Side-chain substitutions in a minibinder against endolysin

The starting design is an 83-residue minibinder that sits against its target, an endolysin, using helix 3, helix 4 and the loop between them. All structures and binding outcomes here come from a prediction model, and none has been measured.

Target sequence: MKLDKNVQRKAFLDMIAYSEGTDNGRQPTKDRGYDVIVGGKLFSDYSKHPGVYVKLNAKLTSSAAGRYQVLEKFAKHYMKQLGLPDFGPASQDKIALQLIRECKALADIDEGRIHEAIHKCRSRWASLPGAGYGQHEQKIEKLIEVFKKAGGVVLD

Starting design: DITEKFLEAVVKLATGQADAEAKKYLRKLPKLAKKNPEAADELFSQLASEYGSLSGPIGERVEMLFDLAEDGDEEAAEELINQ

Folding the sequences together gives this model.
Amino acid sequence: MKLDKNVQRKAFLDMIAYSEGTDNGRQPTKDRGYDVIVGGKLFSDYSKHPGVYVKLNAKLTSSAAGRYQVLEKFAKHYMKQLGLPDFGPASQDKIALQLIRECKALADIDEGRIHEAIHKCRSRWASLPGAGYGQHEQKIEKLIEVFKKAGGVVLD
Amino acid sequence: DITEKFLEAVVKLATGQADAEAKKYLRKLPKLAKKNPEAADELFSQLASEYGSLSGPIGERVEMLFDLAEDGDEEAAEELINQ
């Protein structure tokens, strides 16, 4: 069965955004989660990663920002590697797709093996089931539901 | 090589498994960042490329260490290393 890979990839990114809490119907956002800083504040300057550090506890801070909650130093790394001009929505999508590519999950997404793709990506996003980082993990059934509602096809 | 041992030590820090040997390598990072900021940047790039899981949540401590080293805050870096 030949699937539309652009539809599959967009649906998977929508699922990641739901899972990370940036585009879930509850997080205030002016731009589908692309403008979200960890902790819920928003940013407006897409020329670069916002570089805002939020205290998670007494000893740790986080710079996670954007729809897919990428840390500042990693965003800068991928922007350089991919030749990205900014940290706008299109650039954020390209970074997330590169993270998925490094997990070897793009073909799984394109071919409808979504359970496998989620499993392979679990190290990159704490909210994915089986991630094991001690943070809230979404239920696989919910993520599959979100993926399908976004137009994705599941064949595994 | 010494780069490989740095990268391994950073991973051990991120996973809470840094022993005395790993901490020895981690303490070299502030000096490296001060003496050769470009080499410290390249070390981060290699880390990001080789240890993709660090782009996730366990990378927060790693990012903090590199930021403290770049700022020259050796006391804060030492505190982080010994957590």

On binder helix 3, F44 lies against target K73 and F74, and A48 against target F74 and H77. In the binder's loop, L54 and S55 also meet target F74, while S55 and the G52 backbone hydrogen bond to target R124.

On binder helix 4, P57 and I58 rest on target Y133, E60 contacts target S62 and L71, and E63 hydrogen bonds to target S63 and the backbone of E72 and K73. Binder F66, D67 and E70 gather around target K73, the acidic residues forming salt bridges with it. Each variant is compared with the template, meaning the best design so far.

1. P to V at position 57 ranks worse than the starting design. The proline, at the start of binder helix 4, sits against target A126 and Y133, and with valine the model cannot place the binder reliably. Proline's ring both restrains the backbone and offers a compact nonpolar surface, and either property may matter here. Proline stays.

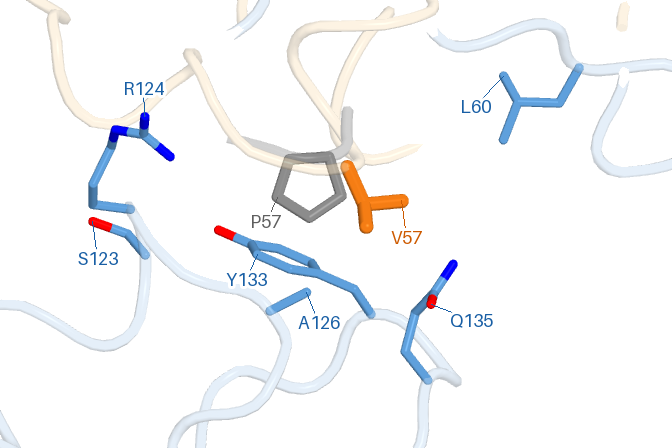
P to V at binder position 57, with the old side chain in gray, the new one in orange, and target residues including A126 and Y133 in blue. Throughout, dashed lines are the polar contacts of just the one model drawn; the description keeps to bonds found in a majority of the models.

2. M to E at position 64 leaves computed binding about the same. The methionine on helix 4 only grazes target T61, and the glutamate finds no lasting partner, although binder E63 gains a hydrogen bond to target Y53. A side chain this lightly engaged probably has little to lose. The template keeps methionine.

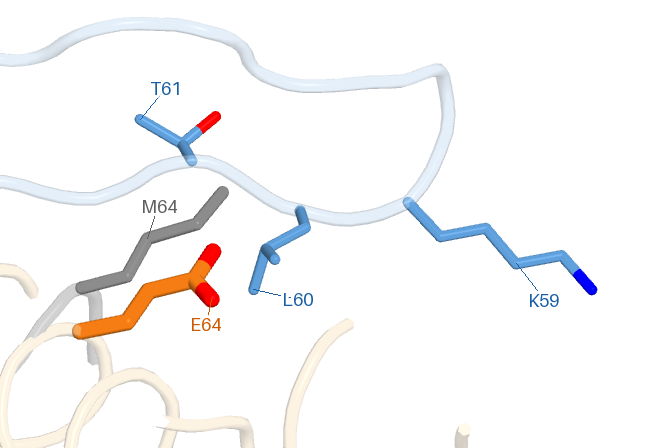
M to E at binder position 64, beside target K59, L60 and T61.

3. E to N at position 63 is predicted to weaken binding greatly. Besides lying against target Y53 and K73, the glutamate hydrogen bonds to target S63 and the backbone of E72 and K73. The asparagine variant has no dependable docked structure. Asparagine is shorter and neutral, so it probably cannot reproduce bonds that depend on a precisely placed carboxylate.

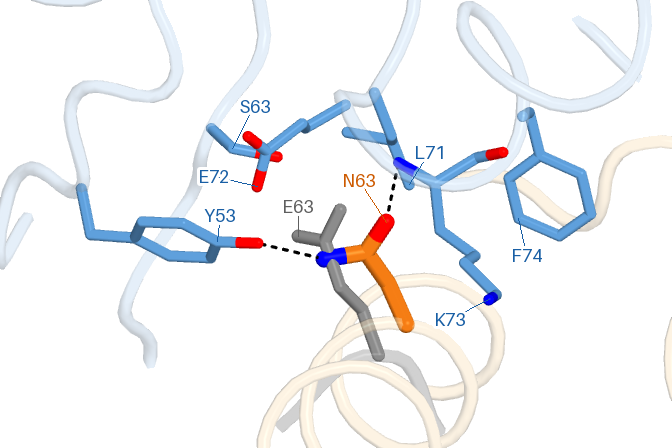
E to N at binder position 63, with target Y53, S63, E72 and K73.

4. With F to Q at position 66, computed binding goes down sharply. The phenylalanine on helix 4 lies against target K73, and without it the binder's placement becomes uncertain. Lysine has a long hydrocarbon stem beneath its charged tip, and an aromatic face likely covers that stem better than a polar amide does.

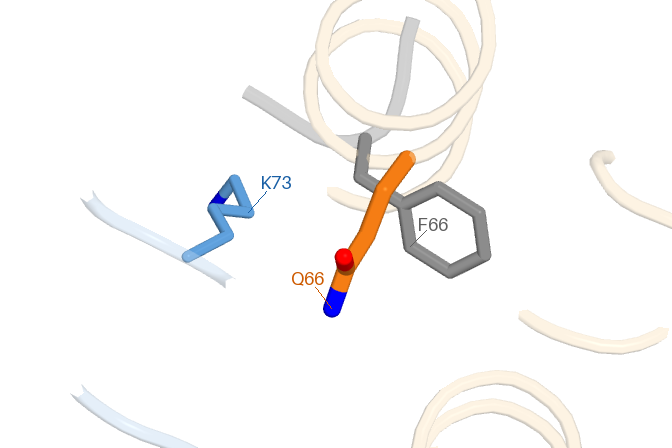
F to Q at binder position 66, next to target K73.

5. F to E at position 44 makes the design far less likely to bind, by the model. The ring on helix 3 contacts target K73 and F74, whereas glutamate yields no convincing complex. An acid near a lysine can look attractive, but any charge pairing apparently fails to make up for the lost nonpolar packing.

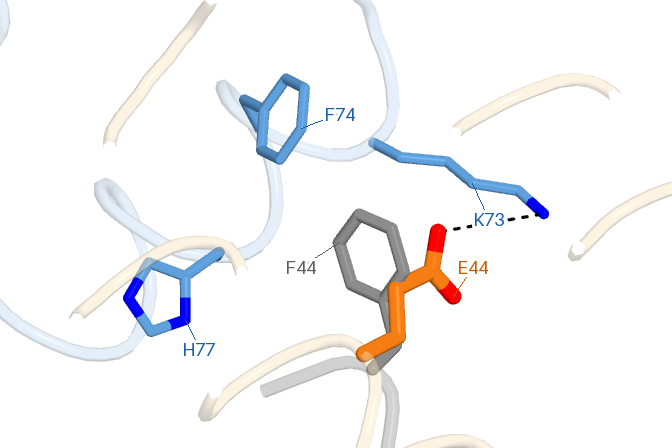
F to E at binder position 44, with target K73, F74 and H77.

6. E to R at position 63 ranks far worse. The glutamate sits close to target E72, so reversing its charge could in principle relieve repulsion, yet the model finds no reliable arrangement with arginine. Glutamate accepts hydrogen bonds while the bulkier arginine donates them, which probably makes it a poor partner for this stretch of target backbone. The starting design remains the template.

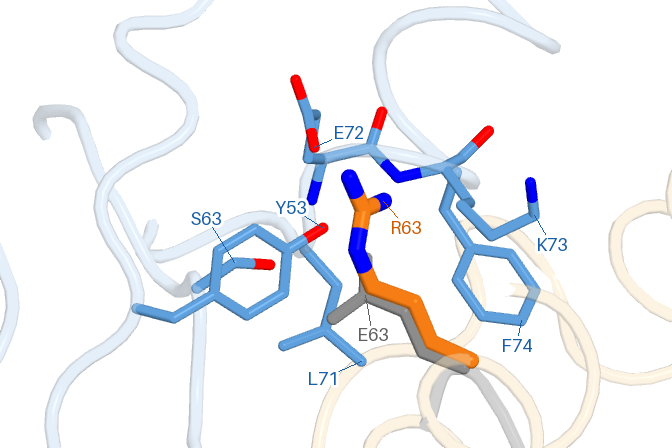
E to R at binder position 63, laid onto the earlier design's pose beside target S63, E72 and K73.

7. D to N at position 67 is predicted to improve binding. The aspartate on helix 4 has a hydrogen bond to target Y53 and a salt bridge with target K73, and asparagine keeps only the hydrogen bond. Elsewhere, binder S55 gains a bond to the backbone of target R124 and leaves target F74, while binder P57 loses contact with target A126. The charge at 67 appears dispensable, though these contacts do not clearly explain the gain. This variant becomes the template.

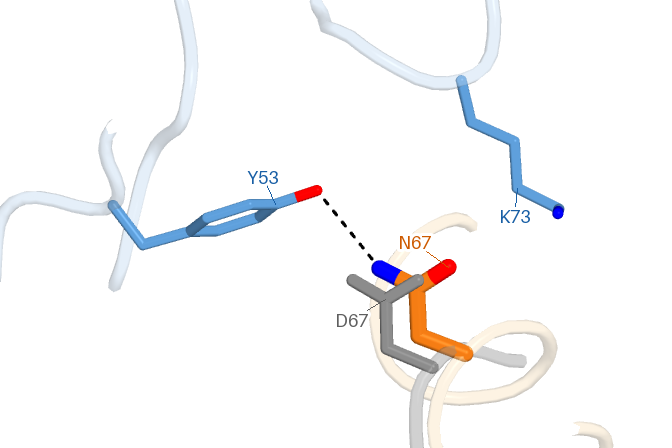
D to N at binder position 67, with target Y53 and K73.

8. F to Y at position 44 sends computed binding steeply down. In the template, the phenylalanine touches target K73, F74 and H77, and with tyrosine the binding mode is no longer well defined. The only addition is a hydroxyl, which may lack room or be buried without a partner. Phenylalanine stays.

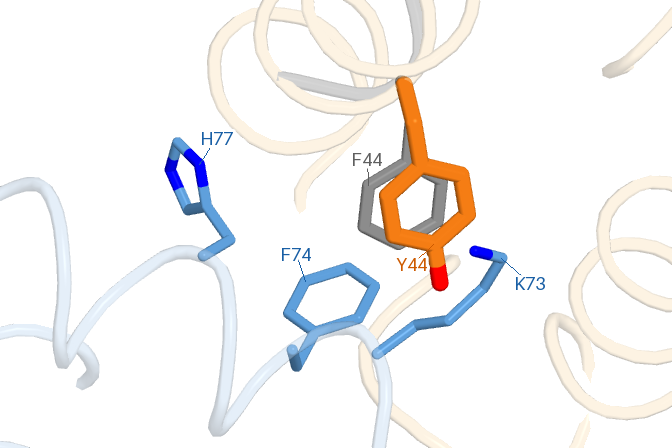
F to Y at binder position 44, beside target K73, F74 and H77.

9. S to T at position 53 ranks about level with the template. This loop serine only brushes target S123, R124 and Y133, whereas threonine settles against target F74. The backbone of binder A48 gains a hydrogen bond to target Y78, but binder S55 loses its bond to the backbone of target R124. The changes may cancel out, and serine is retained.

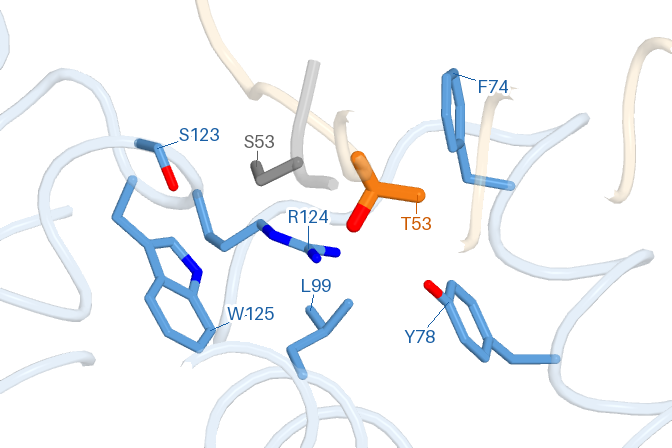
S to T at binder position 53, with target F74, Y78, S123 and R124.

10. With A to V at position 48, computed binding goes up. Alanine on helix 3 meets target F74 and H77, and valine keeps both while reaching target Y78. Binder S53 also comes to rest on that tyrosine and makes a backbone hydrogen bond to it. The branched nonpolar side chain seems to fill this aromatic patch more fully. The template now carries V48 and N67.

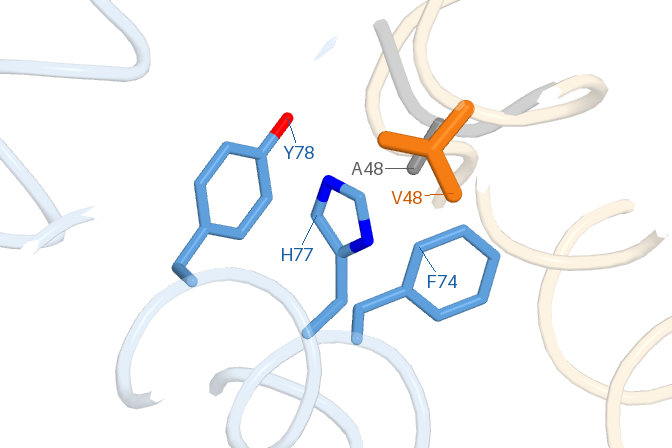
A to V at binder position 48, with target F74, H77 and Y78.

11. F to L at position 44 is predicted to impair binding severely. Leucine keeps the contact with target K73 but loses target F74, and a new hydrogen bond from binder N67 to target K73 does not compensate. Taken with the glutamate and tyrosine results, this suggests that the site needs the shape of a flat, wholly nonpolar ring. The substitution is dropped.

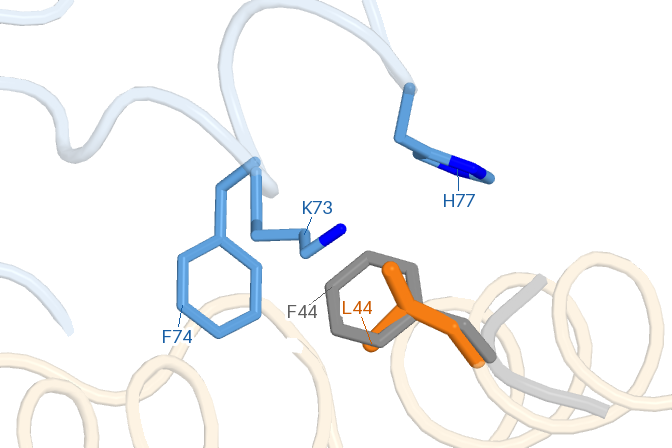
F to L at binder position 44, near target K73, F74 and H77.

12. E to A at position 60 makes little difference to predicted binding. The glutamate on helix 4 lies against target L60, S62 and L71 and hydrogen bonds to that serine, while alanine merely touches the serine. Perhaps the glutamate's contacts only just repay the cost of holding a charge beside leucines, so removing both benefit and cost comes out even. The template is unchanged.

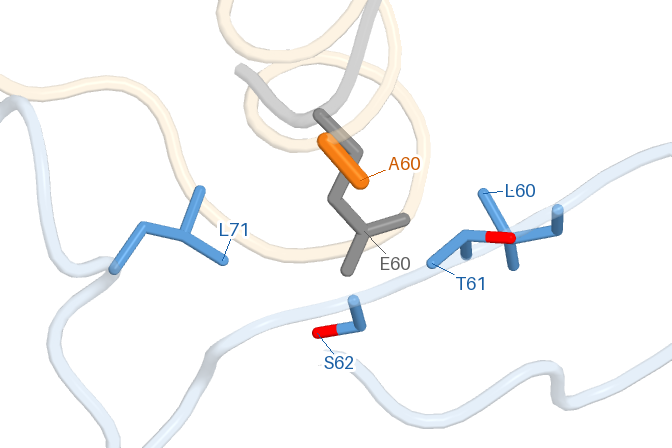
E to A at binder position 60, with target L60, S62 and L71.

13. V to E at position 48 leaves the design much less likely to bind, by the model. Valine nestles against target F74, H77 and Y78, and the glutamate variant cannot be docked with any certainty. A carboxylate would have to shed water to sit among those rings, which probably explains why it does poorly where alanine and valine are accommodated. Valine stays.

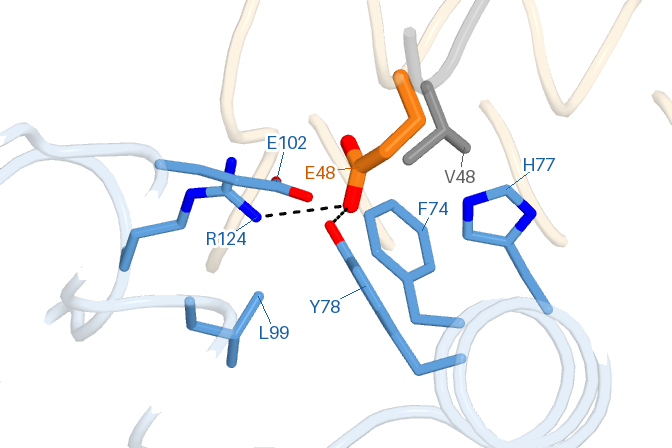
V to E at binder position 48, with target residues including F74, H77 and Y78.

14. E to I at position 60 is predicted to strengthen binding. Isoleucine gives up the hydrogen bond to target S62 but keeps the packing against target L60, S62 and L71, and binder M64 now leans on target L60 too. This fits the alanine result: both substitutions remove the charge, but only isoleucine seems large enough to cover the leucines. I60 joins V48 and N67 in the template.

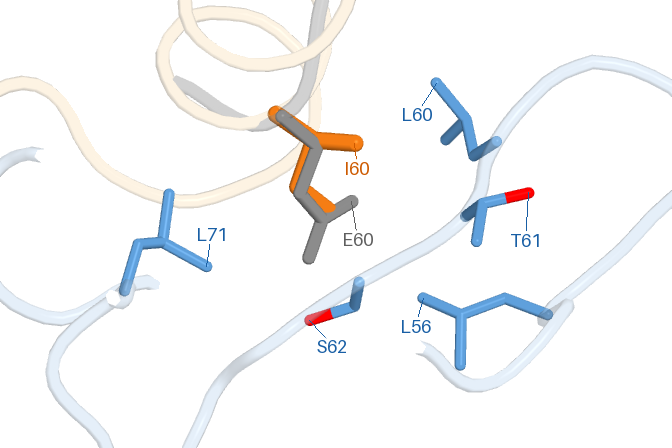
E to I at binder position 60, beside target L56, L60, S62 and L71.

15. After S to A at position 53, computed binding is essentially unchanged. Alanine still rests on target Y78 and keeps the backbone hydrogen bond to target R124, though the one to Y78 disappears. The serine hydroxyl appears to contribute little at this loop position. With nothing gained, the template keeps serine.

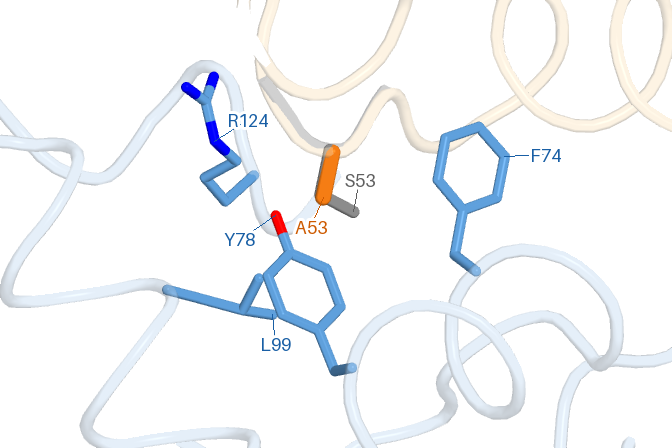
S to A at binder position 53, with target F74, Y78, L99 and R124.

16. E to R at position 63, now made on the template carrying V48, I60 and N67, again ranks far worse. Here the glutamate hydrogen bonds to target Y53 and S63 and to the backbone of E72 and K73, and arginine once more leaves the complex poorly defined. The gains elsewhere apparently cannot make up for losing this network, so glutamate stays.

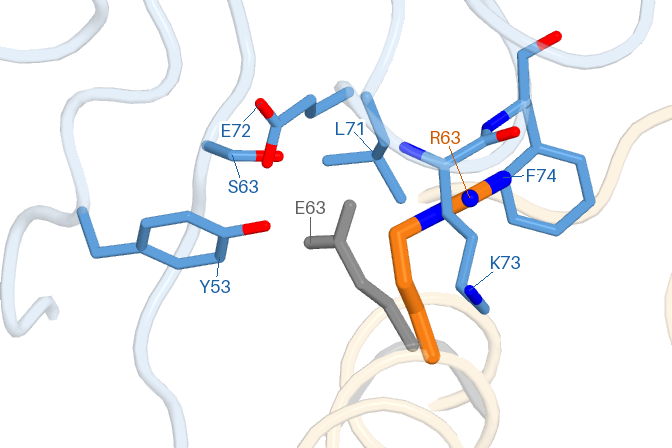
E to R at binder position 63, superimposed on the earlier design's pose with target Y53, S63, E72 and K73.

The best design overall is variant 14, which combines D to N at position 67, A to V at position 48 and E to I at position 60. It ranks far better than the starting design, and the model is confident in its interface.

Final design: DITEKFLEAVVKLATGQADAEAKKYLRKLPKLAKKNPEAADELFSQLVSEYGSLSGPIGIRVEMLFNLAEDGDEEAAEELINQ

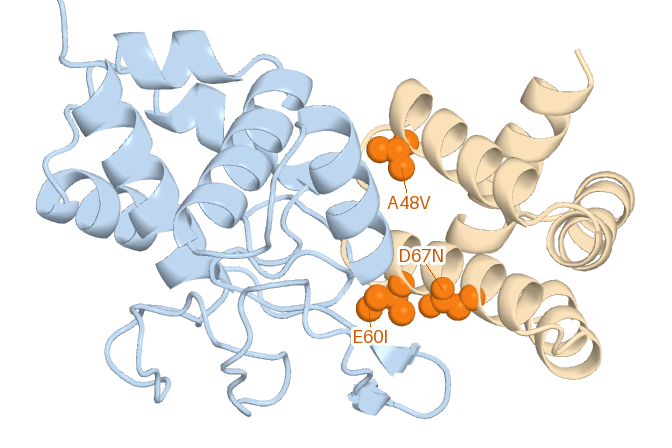
The whole final complex, with the target in pale blue, the binder in pale orange and the side chains that differ from the start as orange spheres.

Against this target, the predictions favor well-fitted nonpolar side chains around a precise polar anchor. The anchor is binder E63, bonded to target Y53, S63 and the backbone of E72 and K73, and preferred despite the like charge nearby. Phenylalanine is favored at binder position 44, against target K73 and F74, and at 66, against K73. Branched nonpolar residues suit the other patches: valine at 48 for target F74, H77 and Y78, and isoleucine at 60 for target L60 and L71. Proline is preferred to valine at binder position 57, beside target Y133, and neutral asparagine to aspartate at 67, bonded to target Y53.

Binder position 53 tolerates the small residues tried, and 64 tolerates glutamate, though that comparison comes before M64 engages target L60. The predictions argue against an acid at binder position 44 or 48, a polar amide at 66, and asparagine or arginine at 63. At position 44, they disfavor even such close relatives of phenylalanine as tyrosine and leucine.